# Shaping a minibinder for a MarR family regulator

The surface this binder covers is a largely helical, hydrophobic stretch, with a lysine near its middle and more charged side chains around its rim. It belongs to a MarR family DNA-binding transcriptional regulator from Romboutsia.

Target sequence: MEFELVNRYKTEINKDFRKYAESVLKEYGFTVANLKYLFIIERNQGINLNEIATELNIDKAMVTRGIKKLVDLGYVNKNQDENDTRAYKLTLSDKGNQILNSLRGIFKEWFDKVTHDFSDEERTIYIKLMKKVYENRVYKS

The 74-residue minibinder meets this surface mainly through two helices.

Starting sequence: SDLSSMSPAELAERREELIDRINDLMYQAMQPYFIPAAYLDPNSPELQEAIDELLRQSAKADEELEAVEEAMAQ

This is the structural model for those sequences.
Amino acid sequence: MEFELVNRYKTEINKDFRKYAESVLKEYGFTVANLKYLFIIERNQGINLNEIATELNIDKAMVTRGIKKLVDLGYVNKNQDENDTRAYKLTLSDKGNQILNSLRGIFKEWFDKVTHDFSDEERTIYIKLMKKVYENRVYKS
Amino acid sequence: SDLSSMSPAELAERREELIDRINDLMYQAMQPYFIPAAYLDPNSPELQEAIDELLRQSAKADEELEAVEEAMAQ
Repeated sequence: MEFELVNRYKTEINKDFRKYAESVLKEYGFTVANLKYLFIIERNQGINLNEIATELNIDKAMVTRGIKKLVDLGYVNKNQDENDTRAYKLTLSDKGNQILNSLRGIFKEWFDKVTHDFSDEERTIYIKLMKKVYENRVYKS
Repeated sequence: SDLSSMSPAELAERREELIDRINDLMYQAMQPYFIPAAYLDPNSPELQEAIDELLRQSAKADEELEAVEEAMAQ
């Protein structure tokens, strides 16, 4: 009985966050799927298309299409490698960095909304219990 | 499995399943940004590998979604 409520609440809470994040991302003109390229470039400034395809283990043509969309939207800079005119180095633009920072703010904003009536004690306990569940996860990788 | 053997209804159902899976995987990949830093080592190779695996699974689901959408357009 109680575990069924917990599972239902987790499912509905996850849906609520996804809807919130999707509505915000839609205003920026890209999908949640496009975020994977931004995360990889943020971590590896100057990475090229072949390296991204290798990291994700997917077809380079798909990477090329996804990156083109992000370049057209102004989130990714595509610079020709001076030593190899067939290669492009990818970096995040200021706008690209701003969107990733805004994404972090989206999670905080949503979290603040759904916990708006927590006392300080309730917030502390909630975070502590979530950590216990995380540390006890059955599969760690 | 074989897209050519799937009905339009089966393709539409598979598309929705893949969209939901991609969103769930990306949501999981974003979760470590919101777990307090005191509970996660930001330089942990294990954390980075977990994120990378989620991104790889999401990218593979994206490839399948593209194939499903092409089959639906046929």

All structures and outcomes here are computer predictions, not measurements. Each step modifies the running best, initially the starting design. Substituted residues always belong to the binder, and the partners they touch belong to the target.

## Step 1

Phe34 rests on target Phe107, Ile35 has no stable partner, and Glu63 touches Ile58, Met62 and the Asp59 backbone. Do Phe34 to Tyr, Ile35 to Phe and Glu63 to Gln reduce affinity?

No, predicted affinity increases, and this becomes the running best. Tyr34 meets target Phe17, Ala21 and Ile106, Phe35 reaches Phe17 and Phe107, and Gln63 keeps the glutamate's contacts. Fuller hydrophobic coverage may help, though no substitution is tested alone.

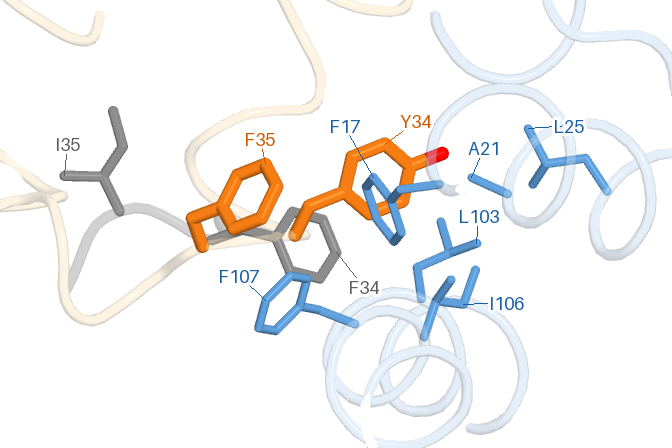
Phe34 to Tyr and Ile35 to Phe near target Phe17 and Phe107, with the old binder overlaid on the new pose (old side chains gray, new orange, target blue). The close-ups each come from a single predicted structure, whose polar contacts are dashed; only those that persist from model to model count as bonds in the text.

## Step 2

Met30 lies against target Leu35, Phe39 and Leu103, Gln48 hydrogen-bonds to Arg43, and Asp62 pairs with Lys36. Tighter or looser binding after Met30 to Tyr, Gln48 to Tyr and Asp62 to Glu?

Much looser, in the prediction. Tyr30 bonds to the target's Val32 backbone but loses Leu103, Tyr48 touches Arg43 without a hydrogen bond, and Glu62 keeps the salt bridge. A rigid ring may fit poorly where flexible methionine sat.

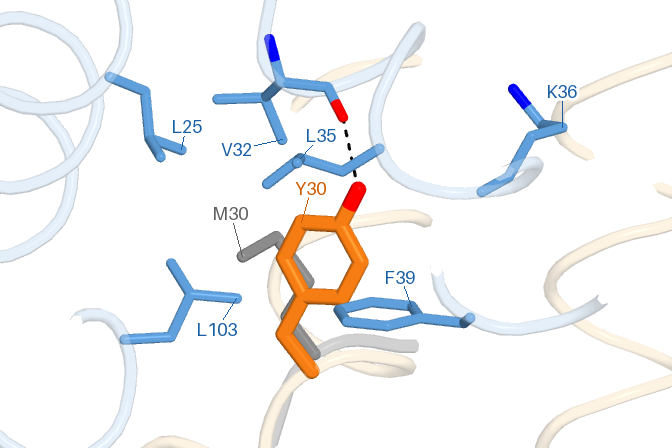
Met30 to Tyr among target Val32, Leu35, Phe39 and Leu103.

## Step 3

Ile22 grazes target Ala33, Tyr33 contacts Phe39, Glu42 and Arg104, and Tyr34 covers Phe17, Ala21 and Ile106. Could Ile22 to Ser, Tyr33 to Val and Tyr34 to Met give a tighter hold?

No, the modelled hold stays similar, and the running best is unchanged. Val33 retains target Phe39, while Met34 finds Leu103, Arg104 and Phe107. Both positions appear to tolerate other hydrophobic side chains.

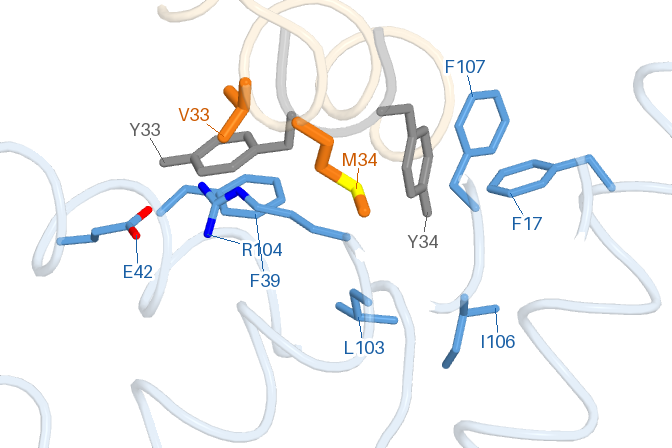
Tyr34 to Met and Tyr33 to Val near target Phe39, Leu103 and Phe107.

## Step 4

Tyr33 and Leu55 share target Phe39, Leu55 also touches Lys36, and Arg56 lies along Glu55 and Leu56. Are Tyr33 to Arg, Leu55 to Ala and Arg56 to Glu worth making?

Probably not; binding is predicted to fall sharply. The binder cannot be placed reliably, so its new contacts are unknown. Stripping hydrophobic cover from target Phe39 is one plausible cause.

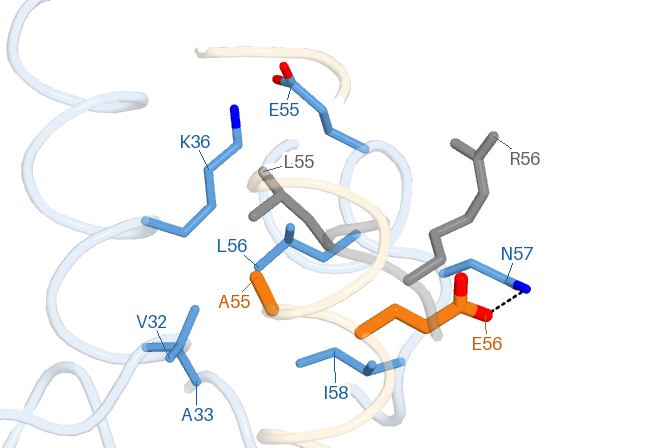
Leu55 to Ala and Arg56 to Glu with target Lys36, Glu55 and Leu56.

## Step 5

Ser58 hydrogen-bonds to target Lys36, Ala59 nestles among Lys36, Leu56 and Ile58, and Gln63 touches Ile58, Asp59 and Met62. Would Ser58 to Ala, Ala59 to Leu and Gln63 to Tyr disrupt binding?

Yes, predicted binding is severely disrupted. No dependable arrangement emerges, but leucine may overfill the alanine's space, and Ala58 cannot supply the serine's hydrogen bond.

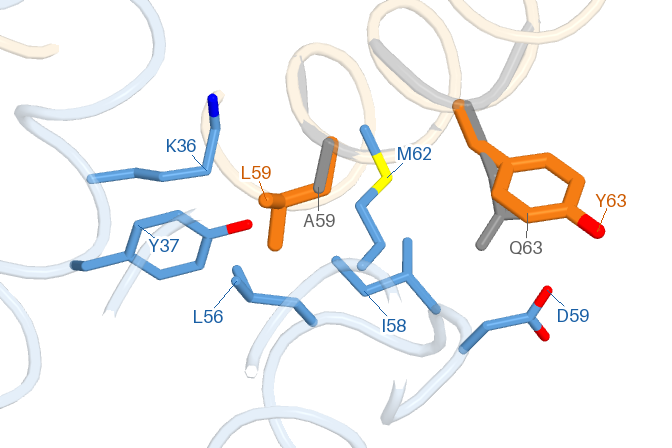
Ala59 to Leu and Gln63 to Tyr, overlaid on the earlier pose, near target Lys36, Ile58 and Met62.

## Step 6

Asn23 makes a backbone hydrogen bond with target Arg18, Arg56 touches Glu55 and Leu56, and Asp62 pairs with Lys36. Do Asn23 to Leu, Arg56 to Met and Asp62 to Gln reduce affinity?

Yes, computed affinity drops steeply. Leu23 only skims target Glu22 and Val32, and Met56 touches Leu56 and Asn57. Gln62 offers Lys36 a hydrogen bond instead of a salt bridge, and binder Ser58 lets go of it. Poorer pairing of that lysine probably contributes.

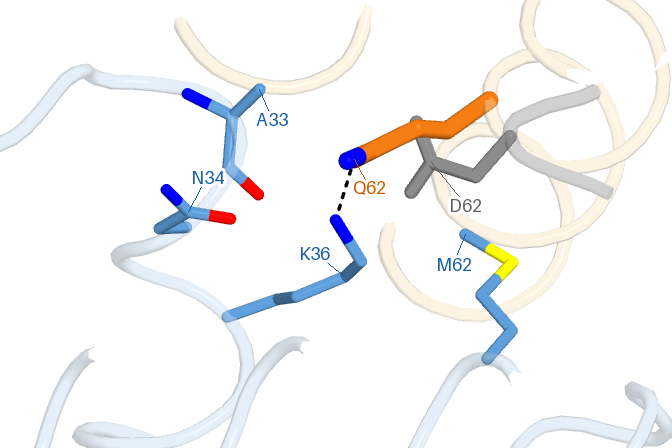
Asp62 to Gln beside target Lys36 and Met62.

## Step 7

Tyr34 covers target Phe17, Ala21 and Ile106, Leu55 touches Lys36 and Phe39, and Glu66 pairs with Arg65. Tighter or looser after Tyr34 to Phe, Leu55 to Val and Glu66 to Leu?

Far looser, as modelled, and the binder shifts. Phe34 keeps the same partners, but Val55 misses target Phe39 and Leu66 makes no lasting contact, so those two are the likelier causes.

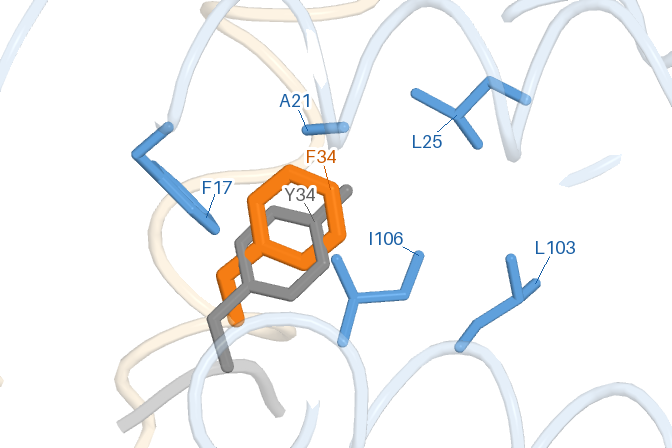
Tyr34 to Phe against target Phe17, Ala21 and Ile106.

## Step 8

Phe35 touches target Phe17 and Phe107, Ala38 has no regular partner, and Gln63 bonds to the Asp59 backbone. Are Phe35 to Ile, Ala38 to Ser and Gln63 to Glu worthwhile?

Probably not; weaker binding is expected. Neither Ile35 nor Ser38 engages the target, while Glu63 keeps the glutamine's contacts. The lost ring may matter, as may a negative charge near target Asp59.

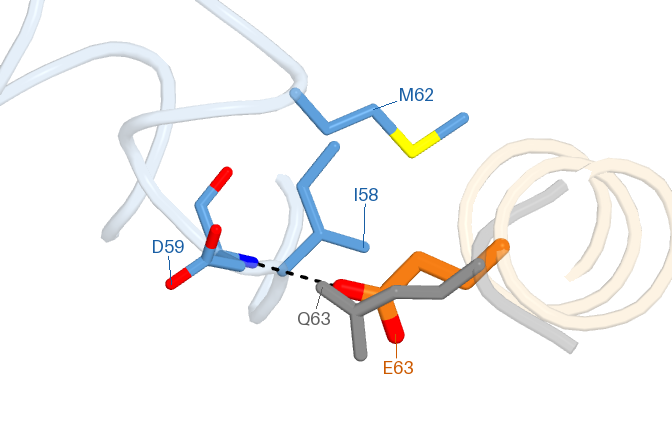
Gln63 to Glu beside target Ile58, Asp59 and Met62.

## Step 9

Asn23 bonds to target Arg18, Tyr33 contacts Phe39, Glu42 and Arg104, and Gln63 meets Ile58, Asp59 and Met62. Would Asn23 to Asp, Tyr33 to Lys and Gln63 to Glu disrupt binding?

Yes, modelled binding weakens. The binder moves, Asp23 merely brushes target Arg18 and Val32, and Lys33 disengages, while Glu63 holds its partners. Losing hydrophobic contact at position 33 could be part of the cost.

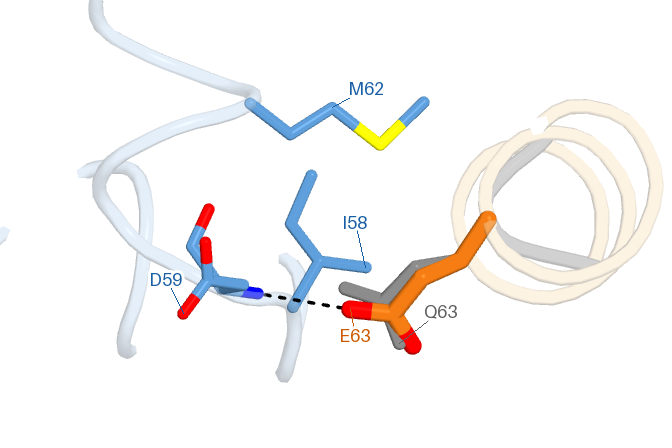
Gln63 to Glu near target Ile58, Asp59 and Met62, with the old binder overlaid on the new pose.

## Step 10

Ile19 and Pro32 lack consistent partners, and Asn23 has only its backbone bond with target Arg18. Could Ile19 to Glu, Asn23 to Phe and Pro32 to Leu give a tighter hold?

Yes, a tighter hold is predicted, and this becomes the running best. Phe23 spreads across target Phe17, Arg18, Ala21, Glu22 and Val32, whereas Glu19 hardly reaches Arg18 and Leu32 stays unengaged. The ring is the likeliest contributor, although its effect is not isolated.

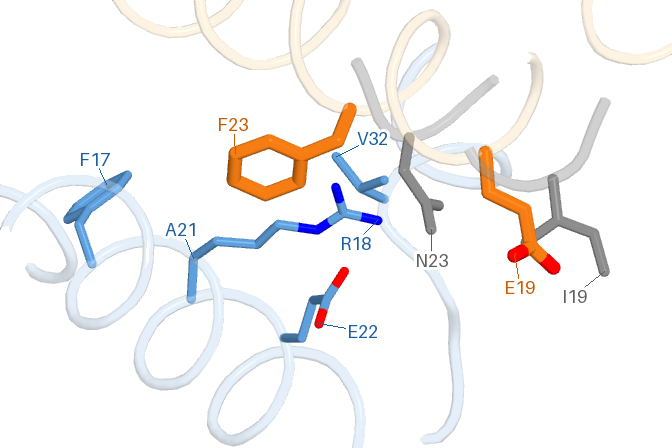
Asn23 to Phe and Ile19 to Glu near target Phe17, Arg18 and Val32.

## Step 11

Tyr34 now sits against target Phe39, Leu100, Leu103 and Arg104, Tyr27 touches Phe17 and Phe107, and Ala29 has no fixed partner. Do Tyr27 to Gln, Ala29 to Gly and Tyr34 to Gln reduce affinity?

Yes, predicted affinity decreases greatly. Gln27 keeps only target Phe17, and Gln34 touches only Phe107. Polar glutamine probably suits this hydrophobic patch poorly, and glycine may destabilize the helix.

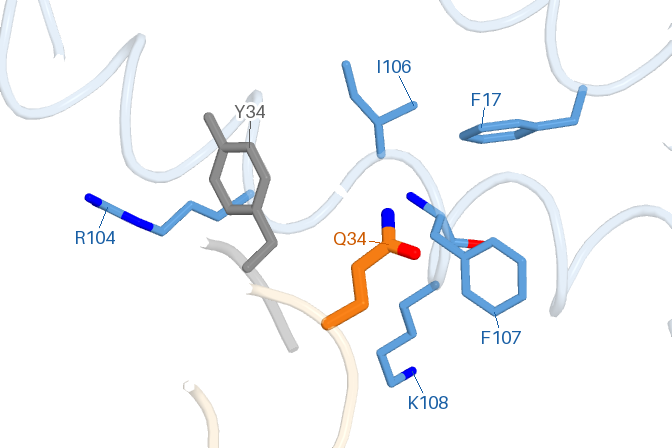
Tyr34 to Gln near target Arg104 and Phe107, with the old binder overlaid on the new pose.

## Step 12

Tyr27 touches target Phe17 and Phe107, Tyr34's contacts include a hydrogen bond to the Leu100 backbone, and Tyr39 has no stable partner. Tighter or looser after Tyr27 to Asn, Tyr34 to Phe and Tyr39 to Asp?

Neither, really, in the prediction, so the running best stays. Asn27 makes only faint contact, while Phe34 loses the Leu100 bond but keeps the packing. Position 34 seems to need hydrophobic bulk more than a hydroxyl, and the ring at 27 looks dispensable.

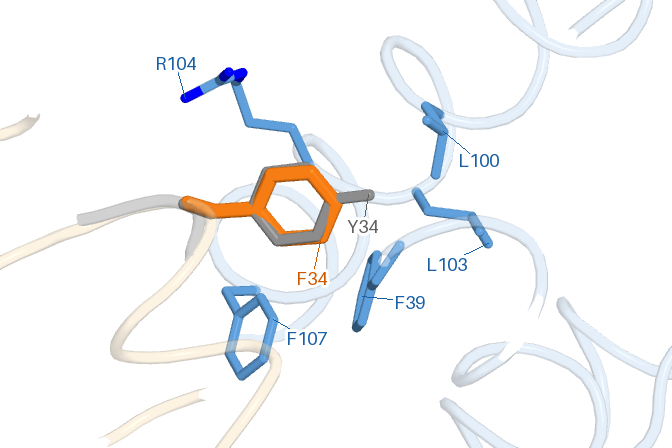
Tyr34 to Phe among target Phe39, Leu100, Leu103 and Arg104.

## Step 13

Phe23 covers the patch around target Ala21, Arg56 touches Glu55 and Leu56, and Ser58 grazes Lys36. Are Phe23 to Glu, Arg56 to Lys and Ser58 to Ile worth making?

Probably not; a large loss of binding is predicted. Lys56 retains target Leu56, and Ile58 still only skims Lys36. Glu23 gives up the ring's contacts and sits near target Glu22, where like charges probably repel.

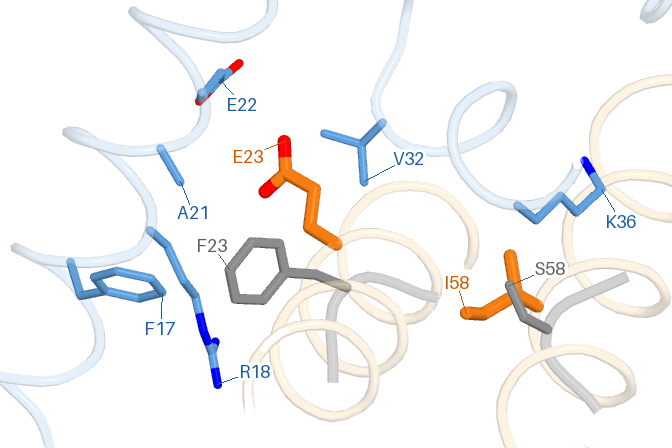
Phe23 to Glu and Ser58 to Ile with target Arg18, Glu22 and Lys36.

## Step 14

Phe23 spans target Phe17, Arg18, Ala21, Glu22 and Val32, while Ser58 brushes Lys36 and Asp62 pairs with it. Would Phe23 to Met, Ser58 to Thr and Asp62 to Asn disrupt binding?

Yes, computed binding weakens. Met23 reaches only target Arg18 and Val32, Thr58 changes little, and Asn62 trades the salt bridge for a hydrogen bond. Reduced coverage and lost charge may both count.

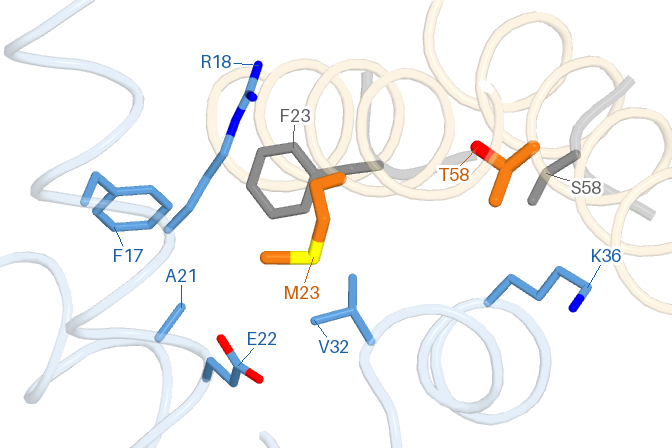
Phe23 to Met and Ser58 to Thr with target Arg18, Val32 and Lys36.

## Step 15

Leu55 presses on target Lys36, Phe39 and Ile40, while Glu19 grazes Arg18 and Lys60 grazes Ile58. Could Glu19 to Gln, Leu55 to Asp and Lys60 to Arg give a tighter hold?

No, the predicted hold is much looser. Gln19 and Arg60 remain marginal. Asp55 gains a salt bridge with target Arg43 but leaves Lys36 and Phe39, suggesting that an ion pair cannot replace leucine's packing.

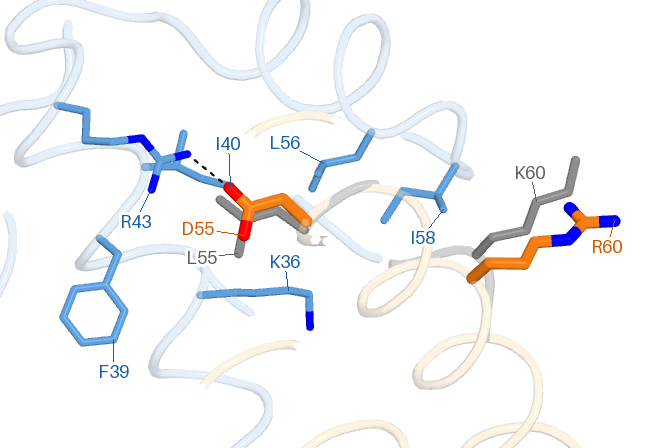
Leu55 to Asp and Lys60 to Arg with target Phe39, Arg43 and Ile58.

## Step 16

Tyr33 contacts target Phe39, Glu42, Arg43 and Leu100, Phe35 touches Arg104 and Phe107, and Ala59 sits among Lys36, Leu56 and Ile58. Do Tyr33 to Gln, Phe35 to Arg and Ala59 to Lys reduce affinity?

Yes, modelled affinity falls sharply. The binder is displaced, Gln33 keeps only target Phe39, Arg35 disengages, and Lys59 meets Asn57 instead. Lost rings and crowding at position 59 are both plausible causes.

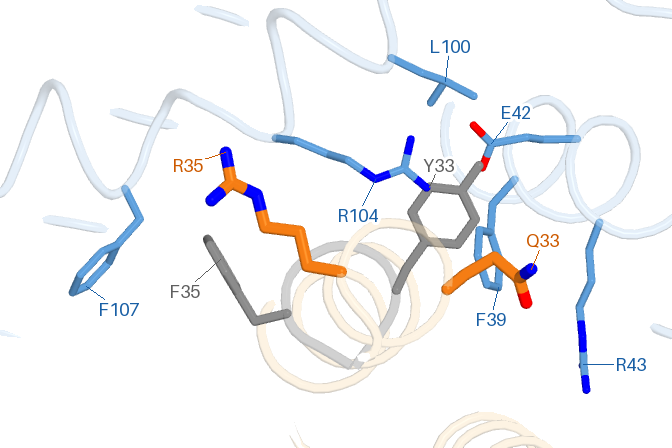
Tyr33 to Gln and Phe35 to Arg near target Phe39, Arg104 and Phe107.

## Step 17

Tyr27 touches target Phe17 and Phe107, while Ala59 abuts Lys36 and Asp62 pairs with it. Tighter or looser after Tyr27 to Trp, Ala59 to Glu and Asp62 to Ile?

Much looser, by prediction. Trp27 adds target Ile106, Ile62 touches only Ala33, and Glu59 takes over the Lys36 salt bridge but loses Leu56. A small residue at 59 with an acid at 62 seems the better arrangement.

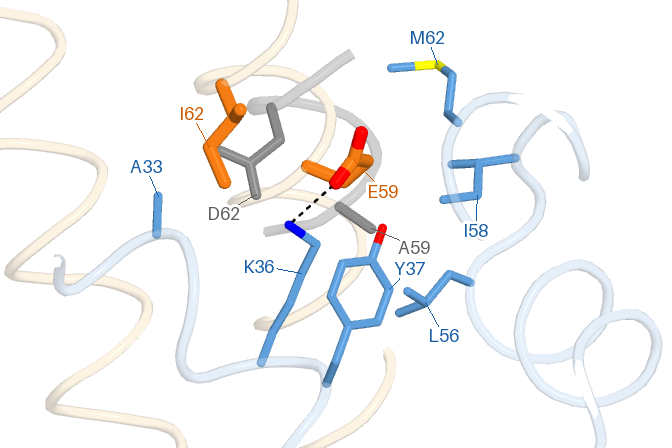
Ala59 to Glu and Asp62 to Ile around target Ala33, Lys36 and Ile58.

## Step 18

Phe35 rests on target Arg104 and Phe107, Arg56 on Glu55 and Leu56, and Ala59 on Lys36, Leu56 and Ile58. Are Phe35 to Val, Arg56 to Glu and Ala59 to Asp worthwhile?

Probably not; binding is expected to fall steeply. The complex is too uncertain to reveal new contacts. Asp59 may force charge into a snug site, and Glu56 may repel target Glu55.

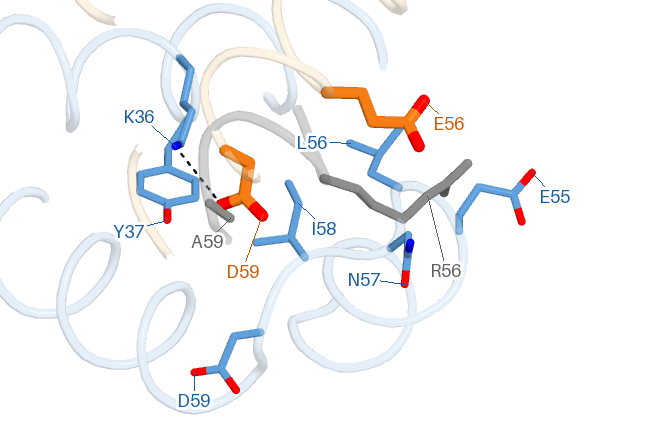
Ala59 to Asp and Arg56 to Glu with target Lys36, Glu55 and Leu56.

## The overall best design

The best design carries the substitutions of steps 1 and 10: Glu19, Phe23, Leu32, Tyr34, Phe35 and Gln63. It is predicted to bind far better than the start, with a confidently modelled interface.

Final sequence: SDLSSMSPAELAERREELEDRIFDLMYQAMQLYYFPAAYLDPNSPELQEAIDELLRQSAKADQELEAVEEAMAQ

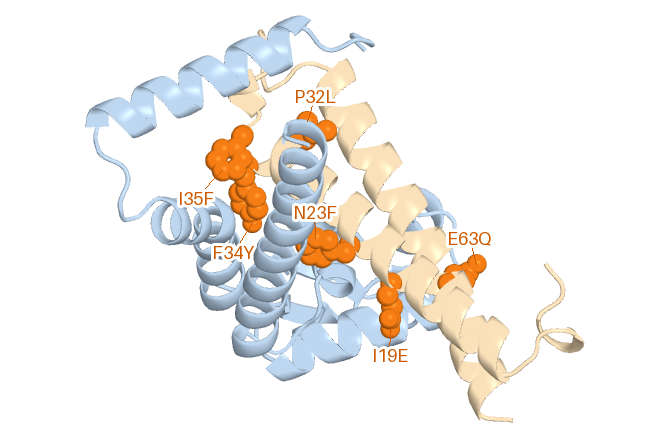
The final complex, with the target pale blue, the binder pale orange and side chains that differ from the start as orange spheres.

## What this target wants

Because substitutions come in groups, these preferences are inferences. Along the binder's first helix and the following loop, the predictions favor hydrophobic coverage: Phe23 over target Ala21 and Val32, methionines at 26 and 30 against Leu35 and Phe39, and Phe35 on Phe107. Binder positions 33 and 34 suit aromatic or other hydrophobic side chains, while 27 is more forgiving.

On the second helix, they favor Leu55 against target Phe39, a small Ala59, and Asp62 paired with Lys36. Gln63 sits beside target Asp59, while Gln48 and Asp52 engage Arg43 and Glu66 pairs with Arg65.

The predictions argue against enlarging binder position 59, removing the charge at 62, shortening Leu55, putting an acid at 23 or 56, or replacing the rings at 33 to 35 with strongly polar side chains.